# Reading a minibinder's interface with riboflavin synthase

The target is riboflavin synthase from the Bacteroidota/Chlorobiota group: MFTGIIEATGKVEKLEKQGTNVVFTFSGPFTQELKVDQSLAHNGCCLTVESIDGDLYTVTAINETLEKTNLGELKVGSVVNLERCMKMEGRLDGHIVQGHVDKTGSIVAIENINGSYYLTFTYEEDGSFTTVPQGSITVNGISLTVADSKENQFSVAIIPYTWEHTNMNTLKVGDRVNLEFDIIGKYVAKLMKR

The starting design is a helical minibinder: SKKEERIAQMRLSAYQLGALYLKLLSEEDQREAGKEISKEIEKYIEEFEKMNIDDDDFFEEASAILIKIQKAIQKIVKRYRRRNQ

Computed backbone of the complex, before any changes:
Amino acid sequence: MFTGIIEATGKVEKLEKQGTNVVFTFSGPFTQELKVDQSLAHNGCCLTVESIDGDLYTVTAINETLEKTNLGELKVGSVVNLERCMKMEGRLDGHIVQGHVDKTGSIVAIENINGSYYLTFTYEEDGSFTTVPQGSITVNGISLTVADSKENQFSVAIIPYTWEHTNMNTLKVGDRVNLEFDIIGKYVAKLMKR
Amino acid sequence: SKKEERIAQMRLSAYQLGALYLKLLSEEDQREAGKEISKEIEKYIEEFEKMNIDDDDFFEEASAILIKIQKAIQKIVKRYRRRNQ
């Protein structure tokens, strides 16, 4: 499990197709602290470390992951948000993030207001997920508070620290992001259907 | 009634949330923390049951209560994790 507090960004150094799968080689600032078989979130998508060589490590994304997440759009030079799994003795900052992307959404607005950034996202409504005002949502692995919530749309406010230390500053209107809805949003969606 | 069914689902959802957060604690701490979490859940659900909420406002008010419950659970769990550091 994860917290949605991004530790660092990683960069795609190589991609290799293996049938319908893709093997990614990433670089990152804590690669030498990783272990083979360790779980590591990439834009909120949990993948298993398969090999480590210096500052480089590899993971494999299966076809379902590539289709369901923005990992299928990654190219050499792409920047991803990284988070290691929670330790039993670690701090719980943010909220509980499972590291399983529910769906992707798209950025429809980015506004800079006095050094804070307001981002608005859309996603396809399917009745299984919703955002709730003042609730949590995970965007590219980042735990954020929902500022405004509408049918198939939500906004978040992002402080300068988060903007500067995550891949949020690489995004533009139209870009696809990974979404993991908070458990509250899944429960509220069930209530709305009944 | 429809309201009673919705509140029962809210209660179930709140307890499922509590159980998920309890997994972040040792088995030794889960029993004591679970009692605190249950007390907070029932406090907020009881307050919600007493509210006369129109059907049009139900989901917004239910969402607000579930968020308060989540924050209360999170505060309890954070306290227990600090005891183990």

The site spans a helix near the target's C terminus (Ile183 to Met192), a loop region from Met86 to Ile96, and a stretch from Thr130 to Gly135, with Met1 and Asp182 nearby. All structures and binding effects here are model predictions, not experimental findings.

Each mutant is made from the baseline, the best design so far, and compared with it. The first baseline is the starting design, which the model cannot place reliably on the target.

## 1. S13L/I67L

What is the predicted binding consequence of S13L/I67L?

Result: Improvement. The binder now settles into a defined position. Leu13, on its first helix, lies against the target's Tyr187 and Leu191, while Leu67, on its third, meets target Gln134 and Gly135. Trading a small polar serine for leucine plausibly suits the greasy target helix, but this mutant cannot apportion credit between the substitutions. Both enter the baseline.

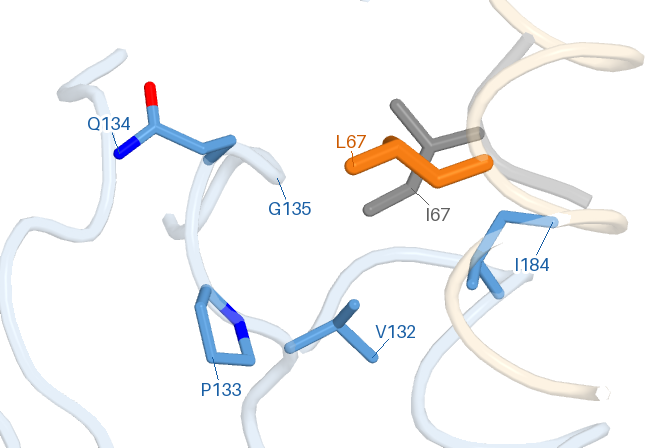
Binder substitution I67L near Val132, Gln134, Gly135 and Ile184, with the old side chain gray, the new one orange and target residues blue. In every panel, a dashed line is a polar contact in that particular model; the text goes by what most predictions agree on, which may be fewer bonds.

## 2. A62V

How is the A62V mutant expected to bind compared with the baseline?

Result: More tightly, by prediction. Ala62, on the third helix, only grazes target Leu191; valine lightly touches Val188 as well. Elsewhere, binder Gln9, Phe58 and Ser63 gain contacts with target Arg194, Met192 and Val132, respectively. The extra hydrocarbon may help seat the whole binder. Val62 is carried forward.

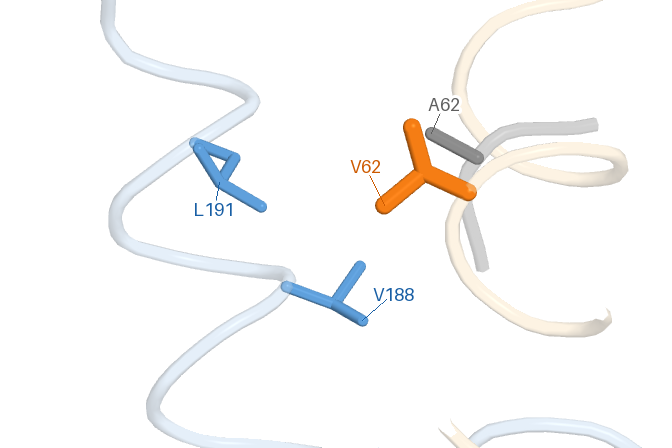
A62V beside target Val188 and Leu191.

## 3. Y21L

Does the model suggest that Y21L favours binding or disfavours it?

Result: It disfavours it, strongly. Tyr21, on the first helix, rests against target Leu92 and Ile96. With leucine there, the binder has no dependable placement. Hydrophobicity alone seems insufficient, and the reach and broad face of the ring may be what this patch needs. Tyr21 stays.

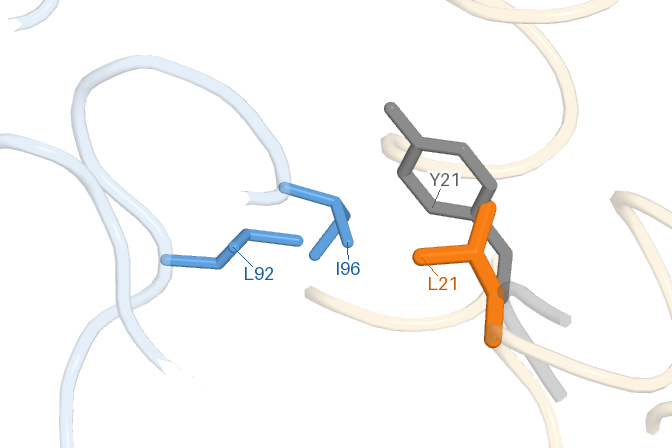
Y21L with target Leu92 and Ile96.

## 4. Q74I

Can you tell me whether Q74I improves or worsens predicted binding?

Result: It worsens it. On the third helix, Gln74 skims target Gly94, and isoleucine merely skims Leu92 instead. Binder Gln16 gains a hydrogen bond to target Tyr187, and binder Tyr21 one to the backbone of target Ile96, but binder Leu67 loses touch with target Ile184. That lost packing may outweigh the new bonds. The baseline keeps glutamine.

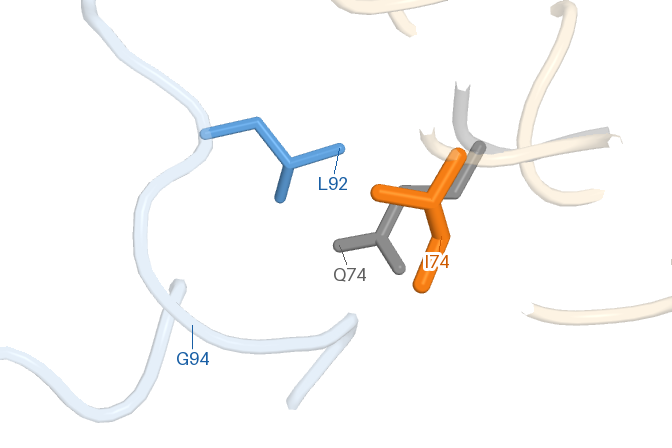
Q74I near target Leu92 and Gly94.

## 5. K78E

Is K78E predicted to make this a weaker binder?

Result: No, modelled binding is about the same. Lys78, on the third helix, lies along target Leu92 and hydrogen-bonds to its backbone. Glutamate loses the bond and keeps only slight contact, while binder Gln74 comes to rest against Leu92. Either that compensates or the lysine's bond contributes little. With no clear gain, Lys78 remains.

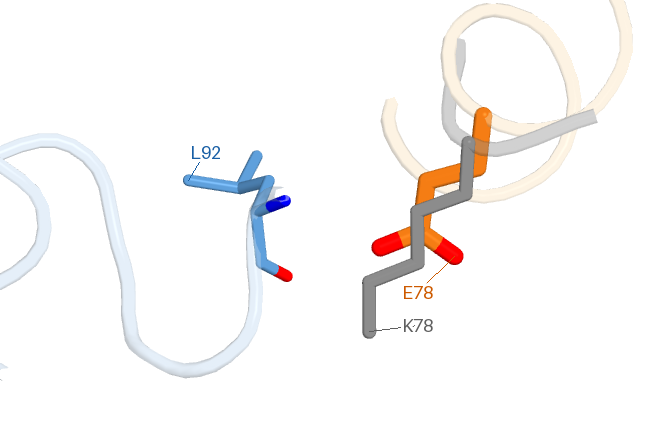
K78E next to target Leu92.

## 6. L67I

What verdict describes the computed effect of L67I on binding?

Result: Decline. In the baseline, Leu67 contacts target Val132, Gly135 and Ile184. Isoleucine, the starting residue, keeps the first two but misses Ile184. The side chains are isomers, so shape is the likely cause: leucine branches farther from the backbone and can bridge to the target helix. This reversal shows that Leu67 helps in its own right, and it is retained.

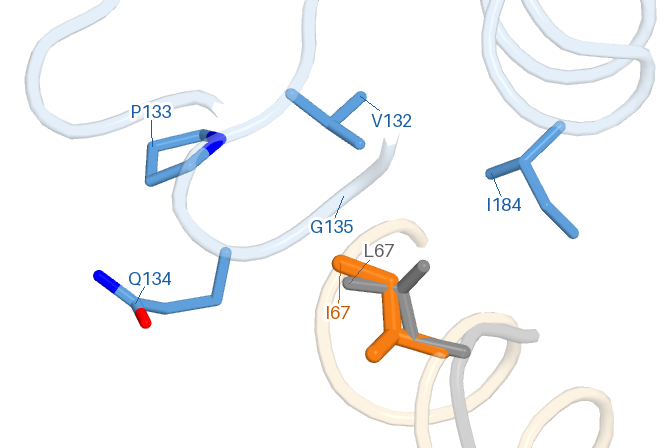
L67I among target Val132, Gly135 and Ile184.

## 7. L24R

How does the L24R mutant's predicted binding compare with the baseline's?

Result: It is expected to bind far more weakly. Leu24, on the first helix, nestles among target Met1, Met86, Leu92 and Ile96. Arginine keeps Met86 and Ile96 and hydrogen-bonds to the backbone of target Arg91, but gives up the other two. Binder Leu20, Tyr21 and Lys78 also lose interactions, although binder Arg81 gains some. A long, charged side chain probably disrupts this hydrophobic cluster. Leu24 stays.

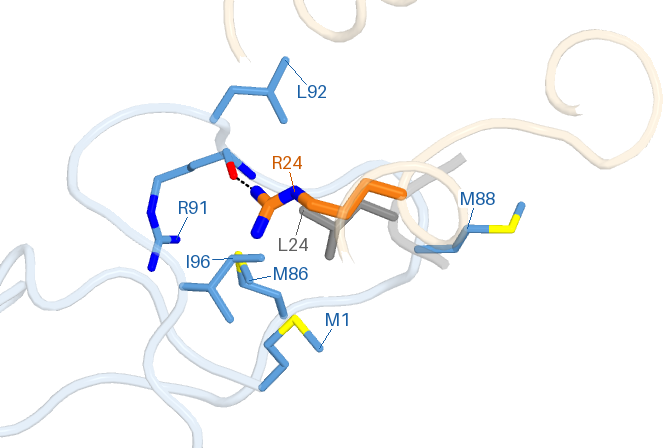
L24R amid target Met1, Met86, Arg91, Leu92 and Ile96.

## 8. V62T

Is V62T computed to favour binding or disfavour it?

Result: It disfavours it by a wide margin. Val62 brushes target Val188 and Leu191, whereas threonine brushes only Leu191. Binder Leu20 gains contact with target Ile183. These small shifts hardly explain so large a drop. Threonine has nearly valine's shape with a hydroxyl replacing one methyl, so the cost may lie in putting a polar group in nonpolar surroundings. Valine is kept.

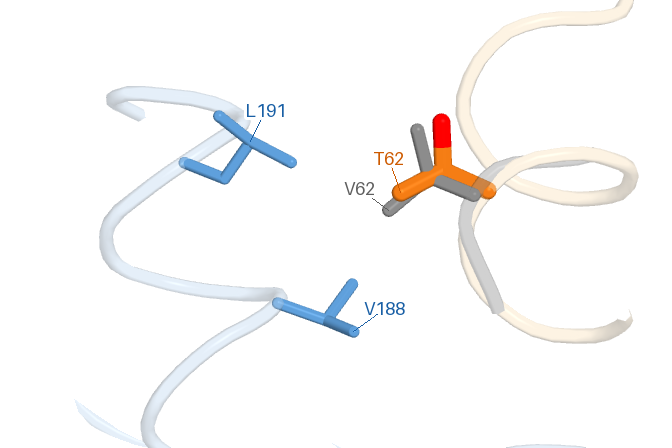
V62T facing target Val188 and Leu191.

## 9. L67R

Can you say whether L67R is predicted to improve or worsen binding?

Result: It worsens it greatly. Leucine fits between target Val132, Gly135 and Ile184; with arginine, the model can no longer position the binder with confidence. Together with the isoleucine mutant, this suggests a largely nonpolar space that is particular about shape and poorly suited to a long, charged group. Leu67 remains.

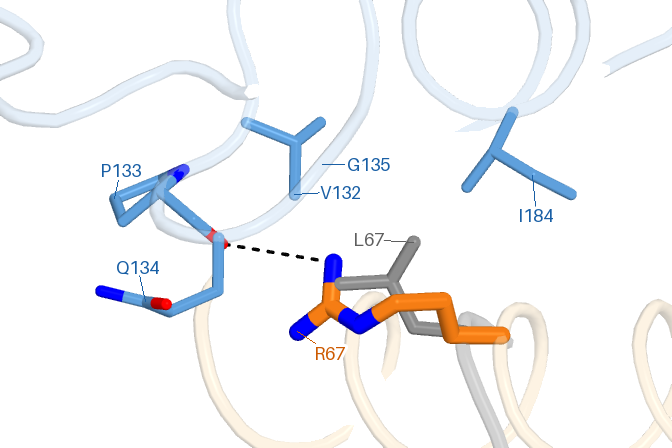
L67R with target Val132, Gly135 and Ile184.

## 10. L25M

Does L25M make the binder weaker in the model?

Result: No, predicted binding is essentially unchanged. Position 25 lies in the loop after the binder's first helix, and leucine and methionine alike make only glancing contact with target Met88. A flexible side chain of similar size seems to be tolerated at this edge. The baseline is left as it is.

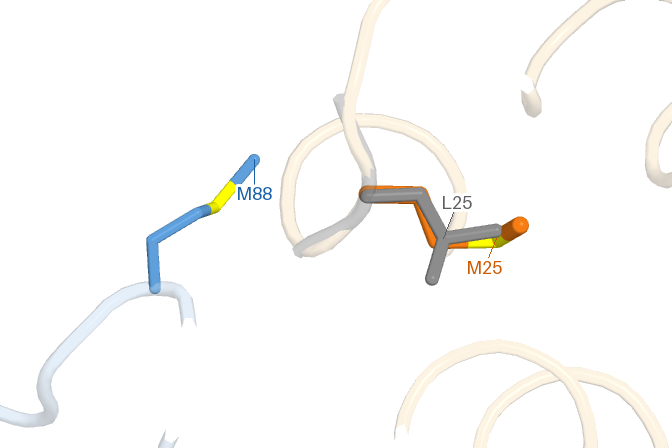
L25M near target Met88.

## 11. R81W

What does R81W mean for predicted binding?

Result: Decline, and a steep one. Arg81, late in the third helix, leans on target Met86 and hydrogen-bonds to the backbone of target Lys87, Met88 and Gly90. The tryptophan mutant has no reliable bound arrangement. Arginine can donate several hydrogen bonds to a loop's carbonyl oxygens, which a bulky indole with one donor is unlikely to match. Arg81 stays.

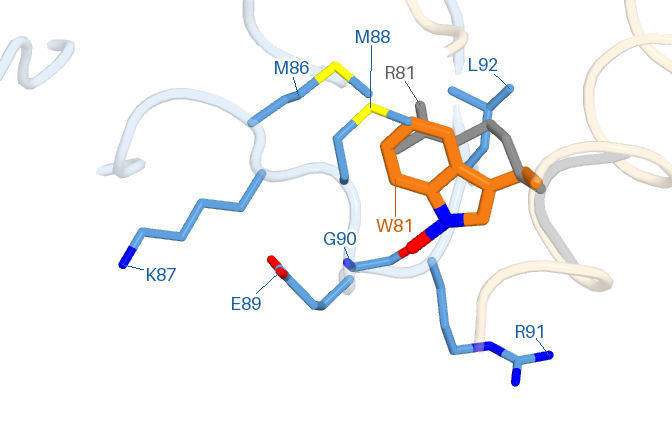
R81W alongside the target loop from Met86 to Leu92.

## 12. Q70R

Compared with the baseline, how is the Q70R mutant modelled to bind?

Result: More weakly, the model predicts. Gln70, on the third helix, hydrogen-bonds to target Asp182 and sits against Ile184. Arginine keeps the Ile184 contact and forms a salt bridge with Asp182, while binder Gln9 loses target Arg194. A salt bridge is not automatically an upgrade: accommodating a larger group and stripping water from its charge may cost more than the pairing returns. Glutamine is retained.

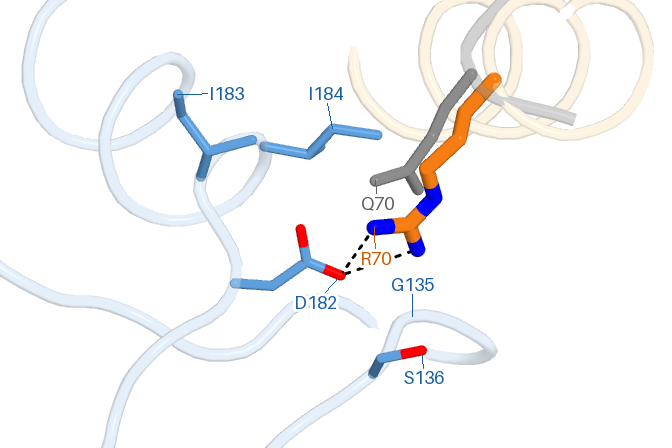
Q70R by target Asp182 and Ile184.

## 13. L24F

Does L24F favour or disfavour binding, as predicted?

Result: It disfavours it. Phenylalanine touches the same target residues as leucine (Met1, Met86, Leu92 and Ile96), and binder Leu20 now reaches target Met1 too. The contacts therefore do not explain the decline. The rigid ring may simply fit less comfortably, though it is tolerated better than arginine. Leu24 is kept.

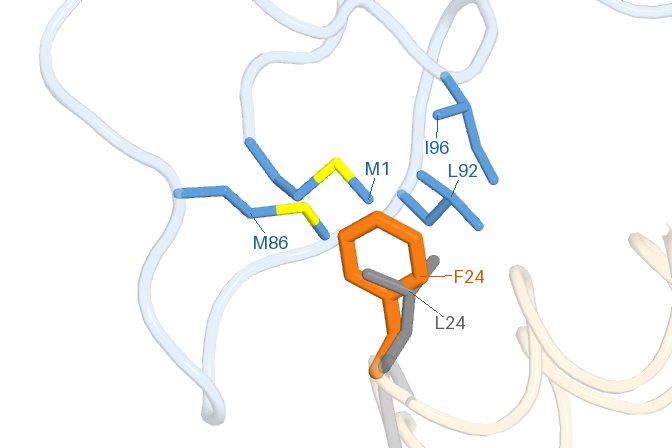
L24F among target Met1, Met86, Leu92 and Ile96.

## 14. L25F

Can you tell me whether L25F is expected to improve or worsen binding?

Result: It worsens it. Like leucine, phenylalanine just grazes target Met88. Binder Arg81 gains packing with target Met88 and Gly90, but farther away, binder Gln9, Phe58 and Ser63 lose target Arg194, Leu191 and Val132, respectively. Since methionine is tolerated here, the bulkier ring may be nudging the binder out of alignment. Leu25 stays.

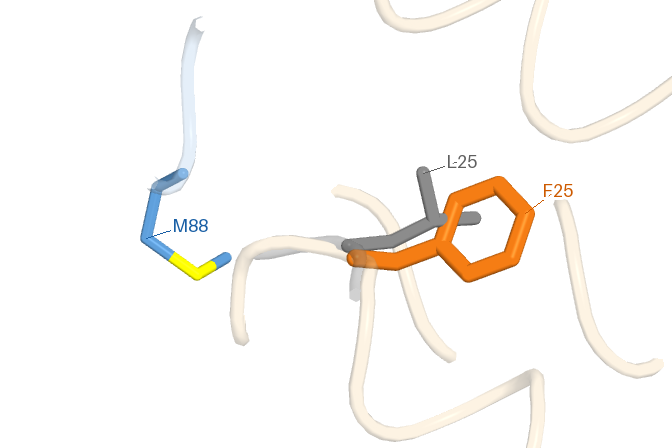
L25F near target Met88.

## 15. L66F

Does L66F weaken predicted binding to the target?

Result: No, the mutant is predicted to be a much stronger binder. Leu66, on the third helix, contacts target Ile184; phenylalanine keeps that contact and extends to Leu191. The ring thus spans two turns of the target helix, probably filling space that leucine leaves open. Binder Leu67 loses target Gly135, apparently a small price. Phe66 joins the baseline.

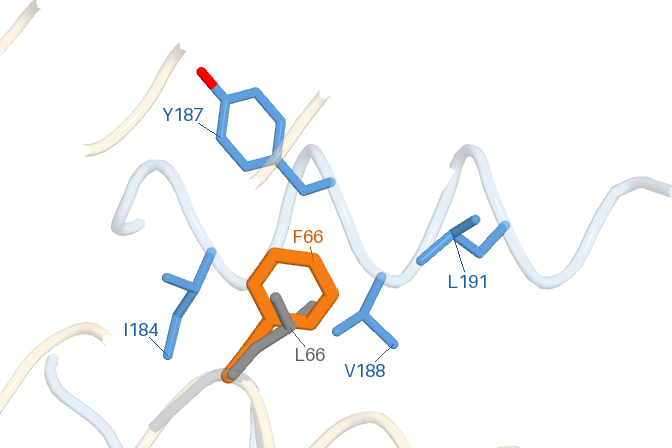
L66F against target Ile184, Tyr187, Val188 and Leu191.

## 16. Y21M/L25F

Which word sums up the modelled binding consequence of Y21M/L25F?

Result: Decline, a large one. Met21 keeps target Ile96 but loses the Leu92 contact that tyrosine makes, and position 25 still only skims target Met88. Binder Leu17, Leu24 and Leu67 lose target Ile184, Met86 and Gln134, respectively. L25F alone is unfavourable on the previous baseline, so neither substitution can take all the blame, although the outcome fits a need for the ring at position 21. Neither is adopted.

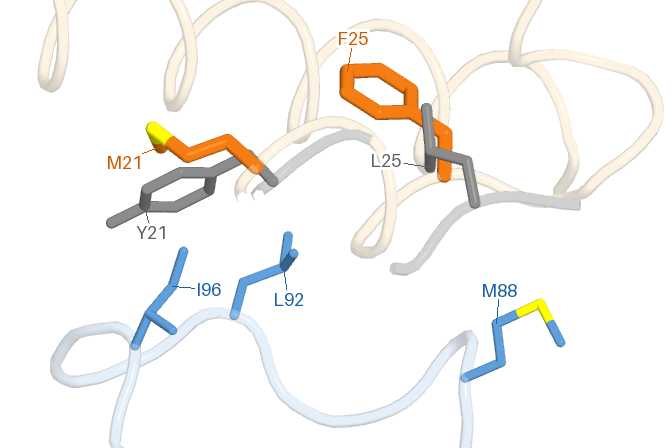
Y21M/L25F with target Met88, Leu92 and Ile96.

## 17. D57E

How is the D57E mutant predicted to bind relative to the baseline?

Result: Much as the baseline does, in the model. Neither aspartate nor glutamate at this third-helix position makes lasting contact with the target. Preserving the charge and adding one methylene away from the interface would be expected to do little. Asp57 remains.

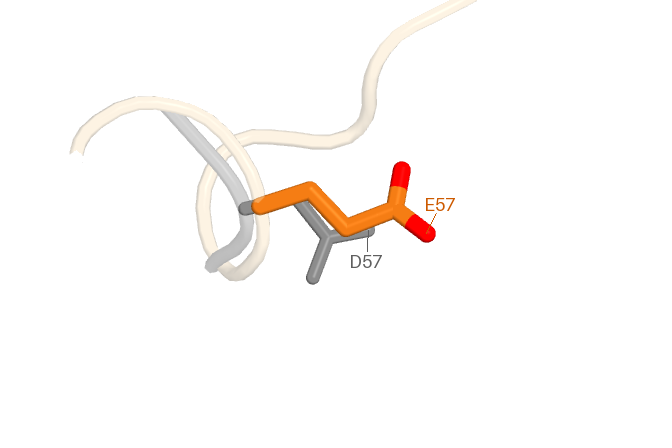
D57E, with no target residue close enough to be drawn.

## The resulting design

The best design carries S13L/A62V/L66F/I67L. It has a confidently modelled interface and is predicted to bind far better than the start.

Its sequence is: SKKEERIAQMRLLAYQLGALYLKLLSEEDQREAGKEISKEIEKYIEEFEKMNIDDDDFFEEVSAIFLKIQKAIQKIVKRYRRRNQ

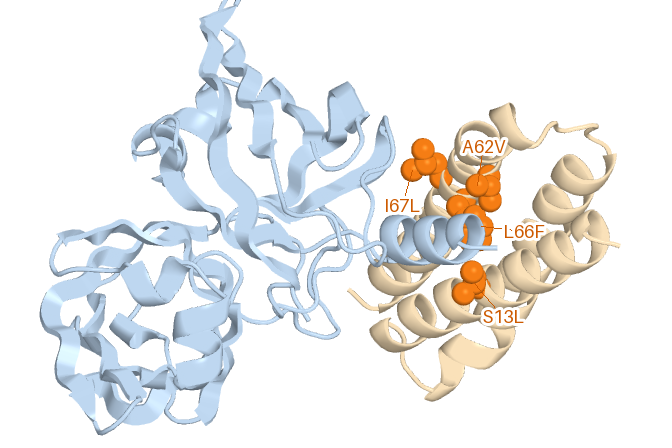
The whole final complex, with the target pale blue, the binder pale orange and side chains that differ from the start as orange spheres.

## What does this target want from a binder?

The predictions favour close nonpolar coverage of the target helix at Ile184, Tyr187, Val188, Leu191 and Met192. On the binder, that means an aromatic ring at 66, valine at 62, and leucine at 67 to bridge target Val132 and Ile184. Binder Leu13 covers the same helix, though it is never tested alone, as do the untested Met10, Leu17, Phe58 and Phe59.

At the second hydrophobic patch, around target Leu92 and Ile96, the model prefers the binder's Tyr21 and Leu24. Its favoured polar partners are binder Arg81 for the backbone of the target's Lys87 to Gly90 loop and neutral Gln70 for target Asp182. Binder positions 57 and 78 tolerate glutamate, and 25 tolerates methionine.

The predictions argue against arginine at binder positions 24, 67 and 70, a hydroxyl at 62, isoleucine at 67 or 74, and replacing Tyr21 with leucine or Arg81 with tryptophan. Added bulk is favoured where it reaches new hydrophobic surface, as at 66, and disfavoured at 24 and 25, where phenylalanine finds no new partner.